# A nanobody against a Peribacillus DUF6573 family protein

The target is a DUF6573 family protein from Peribacillus, possibly just one domain of it.

Target sequence: MEGFNYISVYTRAEAIEDGVLIDVSKTEAGFKYPVAVTSGVWAEVVVPDEKAKKCGESERGRLWDLISMMRISAKQSKGAEIKFKVIATVEGKEKLHDLRAVVGPGDRGEPVVLLCYLMKINILQFYVYNGIENQNIS

Starting nanobody, numbered sequentially along the chain: QVQLVESGGGLVQAGGSLRLSCAASGSISSINIMGWYRQAPGKQRELVAAINTEGDTVYADSVKGRFTLSRDNAKNTVYLQMNSLKPEDTAVYYCNVNSEGSYWGQGTQVTVSS

Modelled complex:
């Protein structure tokens, strides 16, 4: 079995090590595949600012909201990609976040999820492998 | 373009029940998720429950077992049955519809007295 597809690419593990992606797979919200979020989504949606913390918000609660909306959206999807919206306050103002979750191949071809802003598509190109695109996010 | 009509809030004693309704109308091609958020005085708005077109639901831990969300897809209407209400459930409840856009109701007050 000497066939190989050697590619020098930016891996999911490297992105997590670099802080471009945040691994949220082990949160209490849970999902059937490992999940990573982009650092932008983490900062804007998951991390509460000081005003929100004083109102009792936490990373834990916000992450639960995010993953719950992703999970329910995924159940009605027939493809590898879903789009959904969540609200999270920033400086006391409600802000609507347009998000995307995509199932793609991990570093060893296993199904993993990338959760990003709707307009953030370039990271997904790092995860495309043969055969894995048949995975449904639902 | 999308109008939401909420009803069913009010004042109730602890342990009581209320049923909220939210009907969506207007220029709607499809509605993927309907649900309820709530905001208590001095708190940020939080997700209470959401339901998709297949009937799958999610609930905040604080309401599981007490609240039931259901949906009539033909009427684009969602219902939140709220049982065993506690003073901690006091809040303005907002209907939310997630489609091509995100649409919010005006809010309905739920007050639970002890």
């Amino acid at each position: 079995m000497e066939g190989f597809n050697y590619i020098s690419v930016y891996t999911r593990a490297e992105a997590i090590e670099d802080g471009v992606l945040i691994d949220v797979s082990k949160t209490e919200a849970g999902f059937k595949y490992p999940v990573a979020v982009t650092s932008g989504v983490w900062a804007e949606v998951v991390v509460p600012d000081e005003k929100a913390k004083k109102c009792g918000e936490s990373e834990r609660g916000r992450l639960w909201d995010l993953i719950s909306m992703m999970r329910i959206s995924a159940k009605q999807s027939k493809g590898a990609e879903i789009k959904f919206k969540v609200i999270a306050t920033v400086e006391g103002k409600e802000k609507l976040h347009d998000l995307r979750a995509v199932v793609g191949p991990g570093d060893r071809g296993e199904p993993v999820v990338l959760l990003c802003y709707l307009m953030k598509i370039n990271i997904l190109q790092f995860y495309v492998y043969n055969g894995i695109e048949n995975q449904n996010i639902s | 373009q999308v109008q939401l009509v909420e009803s069913g809030g009010g004042l109730v004693q602890a342990g009581g029940s209320l049923r909220l309704s939210c009907a969506a109308s207007g220029s709607i091609s499809s509605i993927n998720i309907m649900g309820w958020y709530r905001q208590a005085p001095g708190k940020q708005r939080e997700l209470v429950a959401a339901i998709n077109t297949e009937g799958d639901t999610v609930y905040a831990d604080s309401v599981k077992g007490r609240f039931t969300l259901s949906r009539d897809n033909a009427k684009n209407t969602v219902y939140l049955q709220m049982n065993s209400l506690k003073p901690e459930d006091t809040a303005v409840y907002y209907c939310n519809v997630n489609s091509e856009g995100s649409y919010w109701g005006q809010g309905t007050q739920v007050t639970v007295s002890s």

All structures and binding effects here are computed, not measured.

## Around the target's helical surface

Binder Ala50 grazes target Met69 and Ile72, and binder Tyr59 grazes target Trp64. Does Ala50Gly/Tyr59Gly loosen the binder's hold? Yes, the predicted hold is reduced, with no reliable pose, so the starting design remains the reference. Such faint contacts explain little, but the glycines may make CDR2 too flexible.

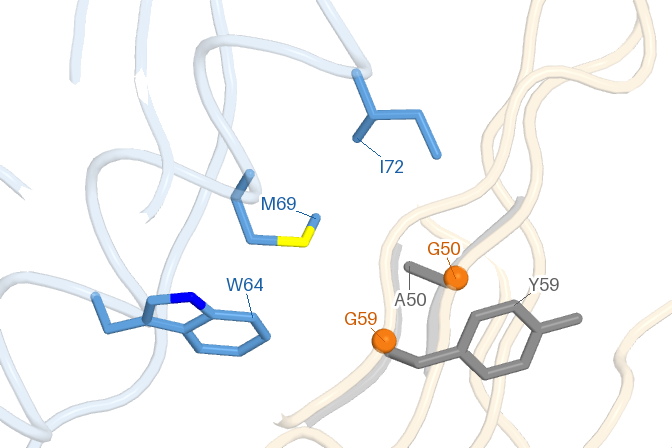
Ala50Gly/Tyr59Gly near target Trp64, Met69 and Ile72, with old side chains gray, new ones orange and target residues blue. In every panel, a dashed line is a polar contact in that particular model; the discussion ignores those that don't recur across predictions.

Binder Ile33 rests against target Met69, Ile72 and Ser73, while binder Asp56 and Ser102 meet target Lys75 and Leu96, respectively. Does Ile33Asn/Asp56Met/Ser102Tyr give better affinity than the reference? No, predicted affinity is poorer and the placement uncertain. Shedding Ile33's hydrophobic surface is one possible cause.

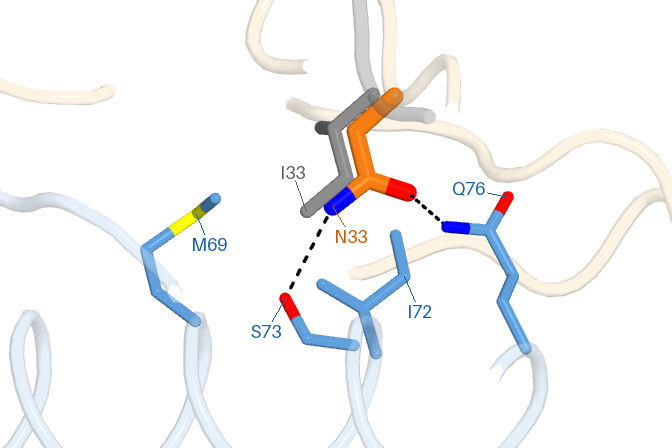
Ile33Asn near target Met69, Ile72, Ser73 and Gln76.

Binder Asn32 makes a backbone hydrogen bond with target Gln76. Binder Asn52 touches target Ile72 and Gln76 and hydrogen-bonds to Ile72's backbone. Would swapping in Asn32Thr/Asn52Tyr improve the design? No, it is a predicted setback, without a dependable pose. A tyrosine ring probably cannot reproduce asparagine's short polar link.

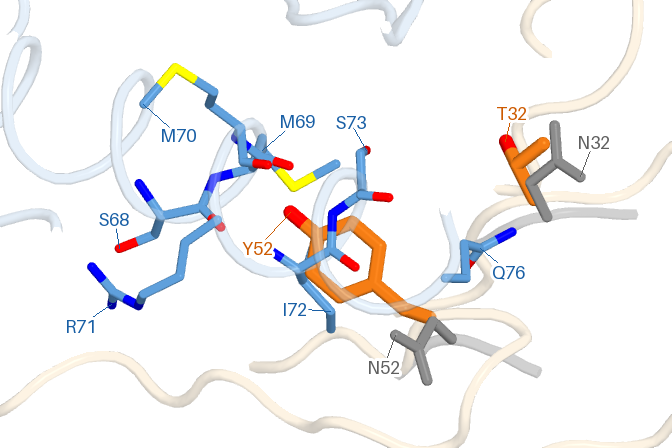
Asn32Thr/Asn52Tyr, overlaid on the earlier pose, near target Ile72, Ser73 and Gln76.

Binder Val58 lies against target Ser68 and Ile72, the latter shared with binder Ile33. Does Ile33Ala/Val58Met weaken the hold? Yes, the modelled hold is weaker and the docking uncertain. Trimming one branched side chain and making the other long and flexible may spoil the fit around target Ile72.

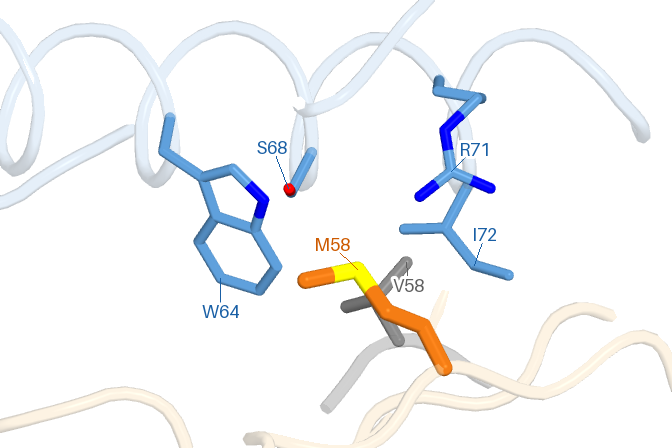
Val58Met near target Trp64, Ser68, Arg71 and Ile72.

## CDR2 and CDR3 across helix and strand

Binder Thr53 brushes target Gln76, and binder Asp56 meets target Lys75. Binder Asn98 touches target Lys85 and hydrogen-bonds to its backbone. Does Thr53Leu/Asp56Val/Asn98Gln raise affinity? No, computed affinity falls, and no convincing pose emerges. Removing a negative charge beside the lysine could contribute, though no substitution is isolated.

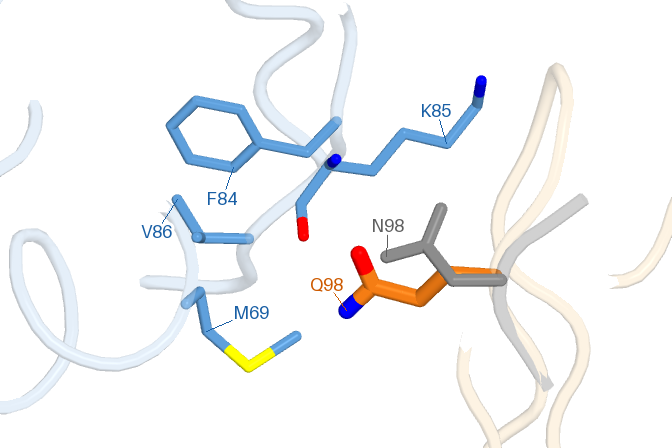
Asn98Gln, overlaid on the earlier pose, near target Met69, Phe84, Lys85 and Val86.

Binder Val58 contacts target Ser68 and Ile72, while binder Ala50 skims target Met69 and Ile72, and binder Tyr59 skims target Trp64. Would Ala50Tyr/Val58Thr/Tyr59Asp improve on the reference? No, it is predicted to be a setback, with an unresolved placement. Tyrosine may crowd position 50, and the polar replacements may suit this largely hydrophobic area poorly.

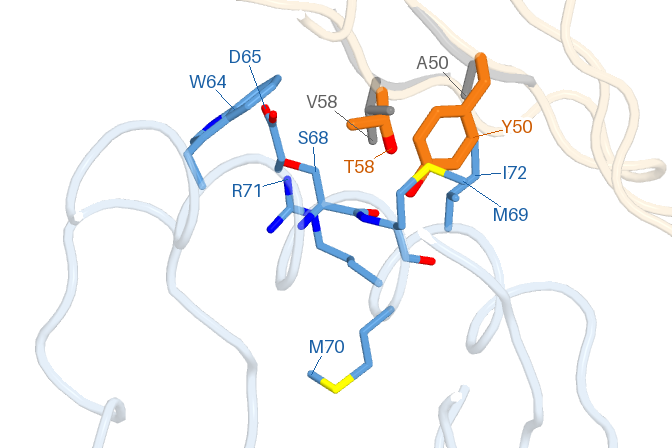
Ala50Tyr/Val58Thr, overlaid on the earlier pose, near target Trp64, Ser68, Met69 and Ile72.

Binder Asn52 bonds to the backbone of target Ile72, while binder Thr53 and Tyr59 lightly touch target Gln76 and Trp64, respectively. Does Asn52Tyr/Thr53Arg/Tyr59Asn reduce the hold? Yes, the expected hold is reduced and the pose unreliable. Tyr52 again accompanies a decline, which casts suspicion on it without proving it responsible.

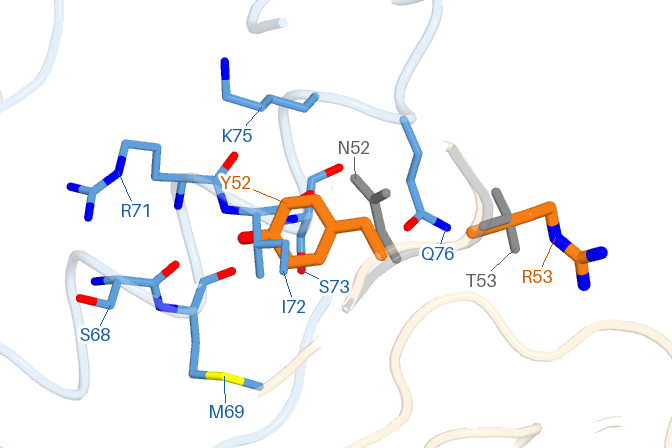
Asn52Tyr/Thr53Arg, overlaid on the earlier pose, near target Ile72, Lys75 and Gln76.

Binder Tyr59 and Gly101 graze target Trp64 and Lys85, respectively, and binder Ser102 contacts target Leu96. Does Tyr59Ile/Gly101Thr/Ser102Leu give better affinity? Yes, predicted affinity is far better, and this variant becomes the reference.

Binder Leu102 now spans target Lys85, Ile87 and Leu96, while binder Ile59 and Thr101 stay peripheral. Binder Val58 gains target Trp64, and binder Asn52 loses its close fit against target Ile72. Leucine plausibly covers the strand's hydrophobic patch better than serine, although all the substitutions share the credit.

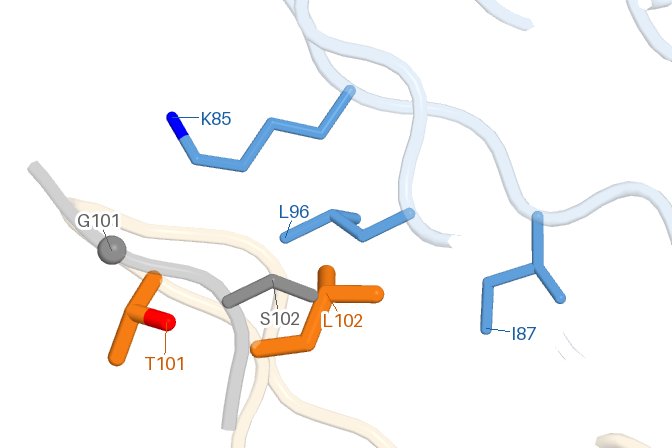
Gly101Thr/Ser102Leu near target Lys85, Ile87 and Leu96.

Binder Ile51 scarcely reaches target Ile72, and binder Glu100 makes a backbone hydrogen bond with target Lys85. Would Ile51Leu/Glu100Gln improve on the new reference? No, it is a large predicted setback, with no trustworthy pose. The contacts do not explain so large an effect from such conservative substitutions.

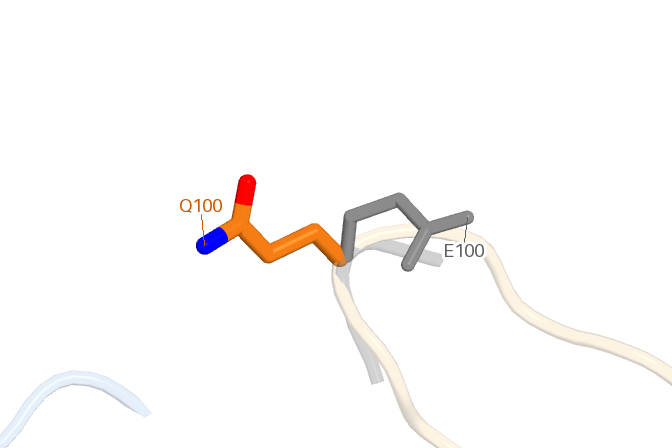
Glu100Gln, overlaid on the earlier pose, with no target residue close enough to draw.

## The Trp64 and Ile72 patch and its neighbors

Binder Val58 sits against target Trp64, Ser68 and Ile72, with binder Ile59 just brushing that tryptophan. Does Val58Ile/Ile59Phe loosen the hold? No, the predicted hold becomes firmer, making this the reference.

Binder Ile58 keeps target Ser68 and Ile72 but not Trp64, and binder Phe59 remains marginal. Binder Asn52 settles back against target Ile72, while binder Gln44 and Leu47 lose target Glu57 and Met69, respectively. These mixed changes leave the cause unclear, though isoleucine preserves valine's hydrophobic, branched shape, unlike methionine or threonine.

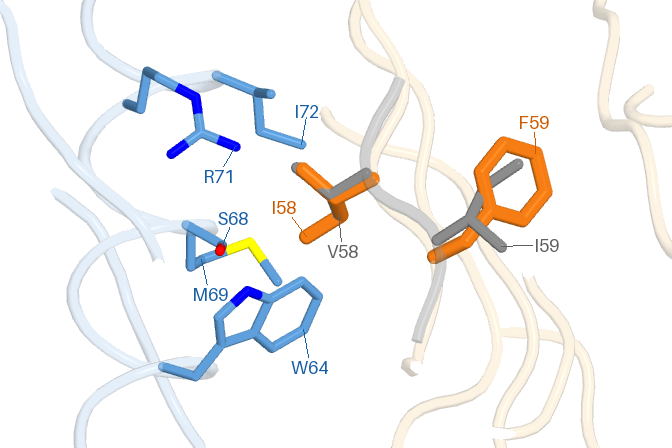
Val58Ile/Ile59Phe near target Trp64, Ser68, Met69 and Ile72.

Binder Asn52 bonds to target Ile72's backbone, binder Phe59 skims target Trp64, and binder Leu102 covers target Lys85, Ile87 and Leu96. Does Asn52Gln/Phe59Trp/Leu102His increase affinity? No, modelled affinity is far poorer and the placement uncertain. Glutamine may overshoot the backbone bond, and histidine, like tyrosine earlier, may fit the strand less well than leucine.

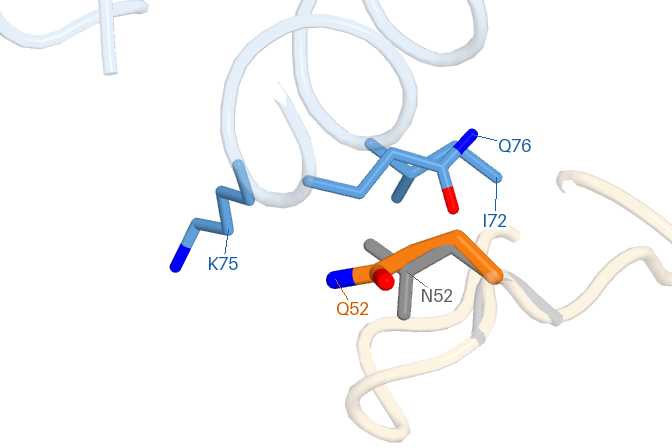
Asn52Gln, overlaid on the earlier pose, near target Ile72, Lys75 and Gln76.

Binder Glu54 contacts target Gln76, binder Phe59 grazes target Trp64, and binder Asn98 hydrogen-bonds to target Lys85's backbone. Would Glu54Asp/Phe59Ile/Asn98Ile improve the design? Yes, it is a predicted improvement and becomes the reference.

Binder Ile98 trades the hydrogen bond for contact with target Lys85, Ile87 and Leu96, probably extending the hydrophobic cover in a way glutamine could not. Binder Asp54 and Ile59 keep their predecessors' contacts. In the framework, Gln44 gains target Glu57 and a backbone-to-backbone bond with target Cys55, and Leu47 reaches target Asp65. CDR1 loses contacts with target Ser73 and Gln76. No single substitution can claim the gain.

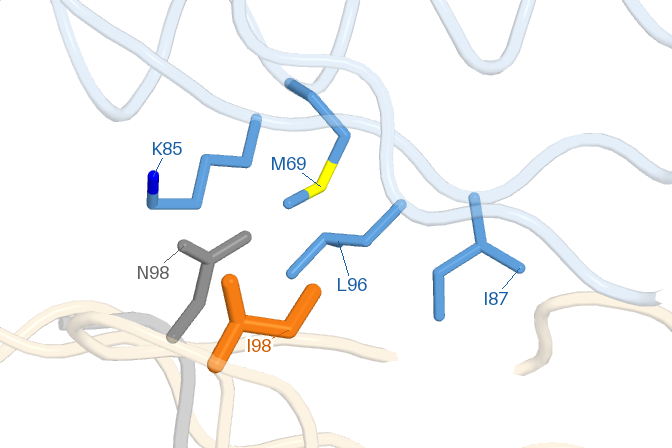
Asn98Ile near target Met69, Lys85, Ile87 and Leu96.

## The loops facing Gln76 and Lys85

Binder Asn52 touches target Gln76 and bonds to target Ile72's backbone, while binder Thr57 only brushes Ile72. Does Asn52Leu/Thr57Phe reduce the hold? Yes, the computed hold drops sharply, and no reliable pose remains. Leucine is close to asparagine in size but has no hydrogen-bonding side chain, a likely part of the cost.

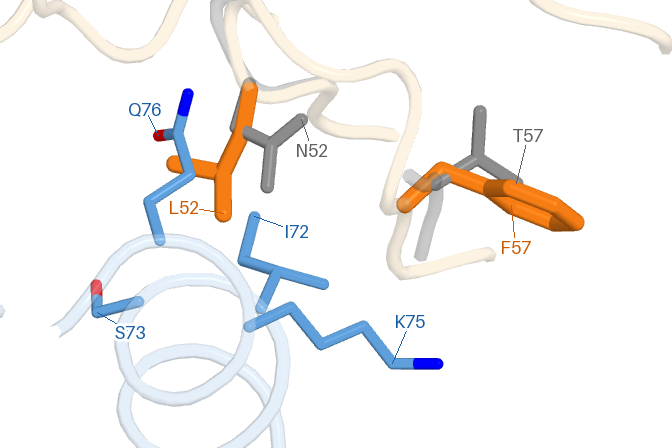
Asn52Leu/Thr57Phe, overlaid on the earlier pose, near target Ile72, Ser73, Lys75 and Gln76.

Binder Ser99 and Glu100 both now make only slight contact with target Lys85. Does Ser99Glu/Glu100Gly give better affinity? No, predicted affinity is poorer. Binder Gly100 forms a backbone bond with that lysine, but binder Glu99 finds no stable partner. Binder Ile58 and Trp104 lose target Met69 and Glu94, respectively, which may outweigh the new bond.

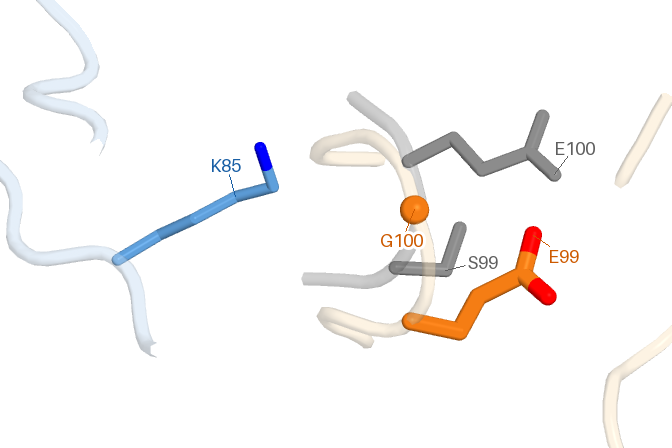
Ser99Glu/Glu100Gly near target Lys85.

Binder Thr53 hydrogen-bonds to target Gln76, binder Asp56 contacts target Ile72 and Lys75, and binder Ile58 spans target Trp64, Ser68, Met69 and Ile72. Would Thr53Tyr/Asp56Leu/Ile58Pro improve on the reference? No, it is a large predicted setback, with no dependable placement. Proline may distort the binder's backbone, while the other substitutions remove small polar partners for the helix.

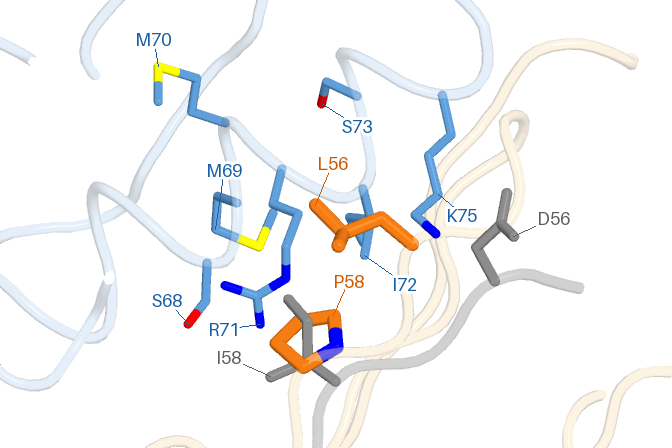
Asp56Leu/Ile58Pro, overlaid on the earlier pose, near target Ser68, Met69, Ile72 and Lys75.

## What the target wants

The best design carries Glu54Asp/Val58Ile/Tyr59Ile/Asn98Ile/Gly101Thr/Ser102Leu. It is predicted to bind far better than the start, with a confidently modelled interface.

Final sequence: QVQLVESGGGLVQAGGSLRLSCAASGSISSINIMGWYRQAPGKQRELVAAINTDGDTIIADSVKGRFTLSRDNAKNTVYLQMNSLKPEDTAVYYCNVISETLYWGQGTQVTVSS

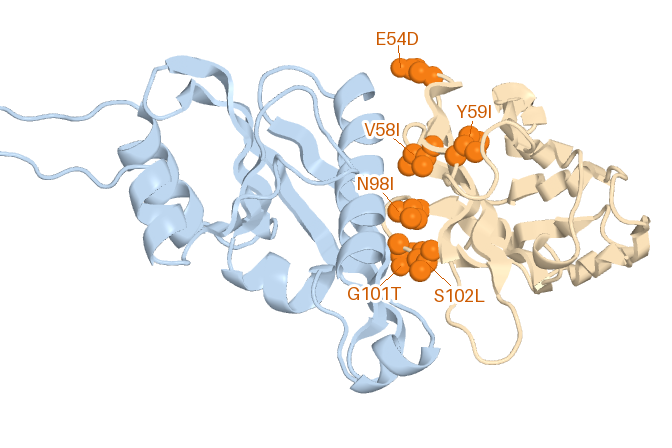
The final complex, with the target pale blue, the binder pale orange and side chains that differ from the start as orange spheres.

The predictions favor branched hydrophobic side chains on both target patches. Binder Ile33 and Ile58 cover helical Met69 and Ile72, with Ile58 also reaching target Trp64 and Ser68. Binder Ile98 and Leu102 cover strand residues Ile87 and Leu96.

Near target Ile72, Lys75 and Gln76, they favor short polar side chains: binder Asn52 and Thr53 for hydrogen bonds, with Asp54 and Asp56 alongside. The framework contributes too, with binder Gln44 bonding to target Cys55 and Glu57, and binder Tyr37 and Trp104 resting on target Ile87. Binder Asp61 lies near the like-charged target Glu28, a possible liability left untested.

The predictions disfavor replacing binder Asn52, enlarging Thr53, making position 56 hydrophobic, shrinking Ile33, or placing methionine, threonine or proline at 58 and aromatic rings at 102. Because every variant combines substitutions, these are patterns across designs, and none is an isolated effect.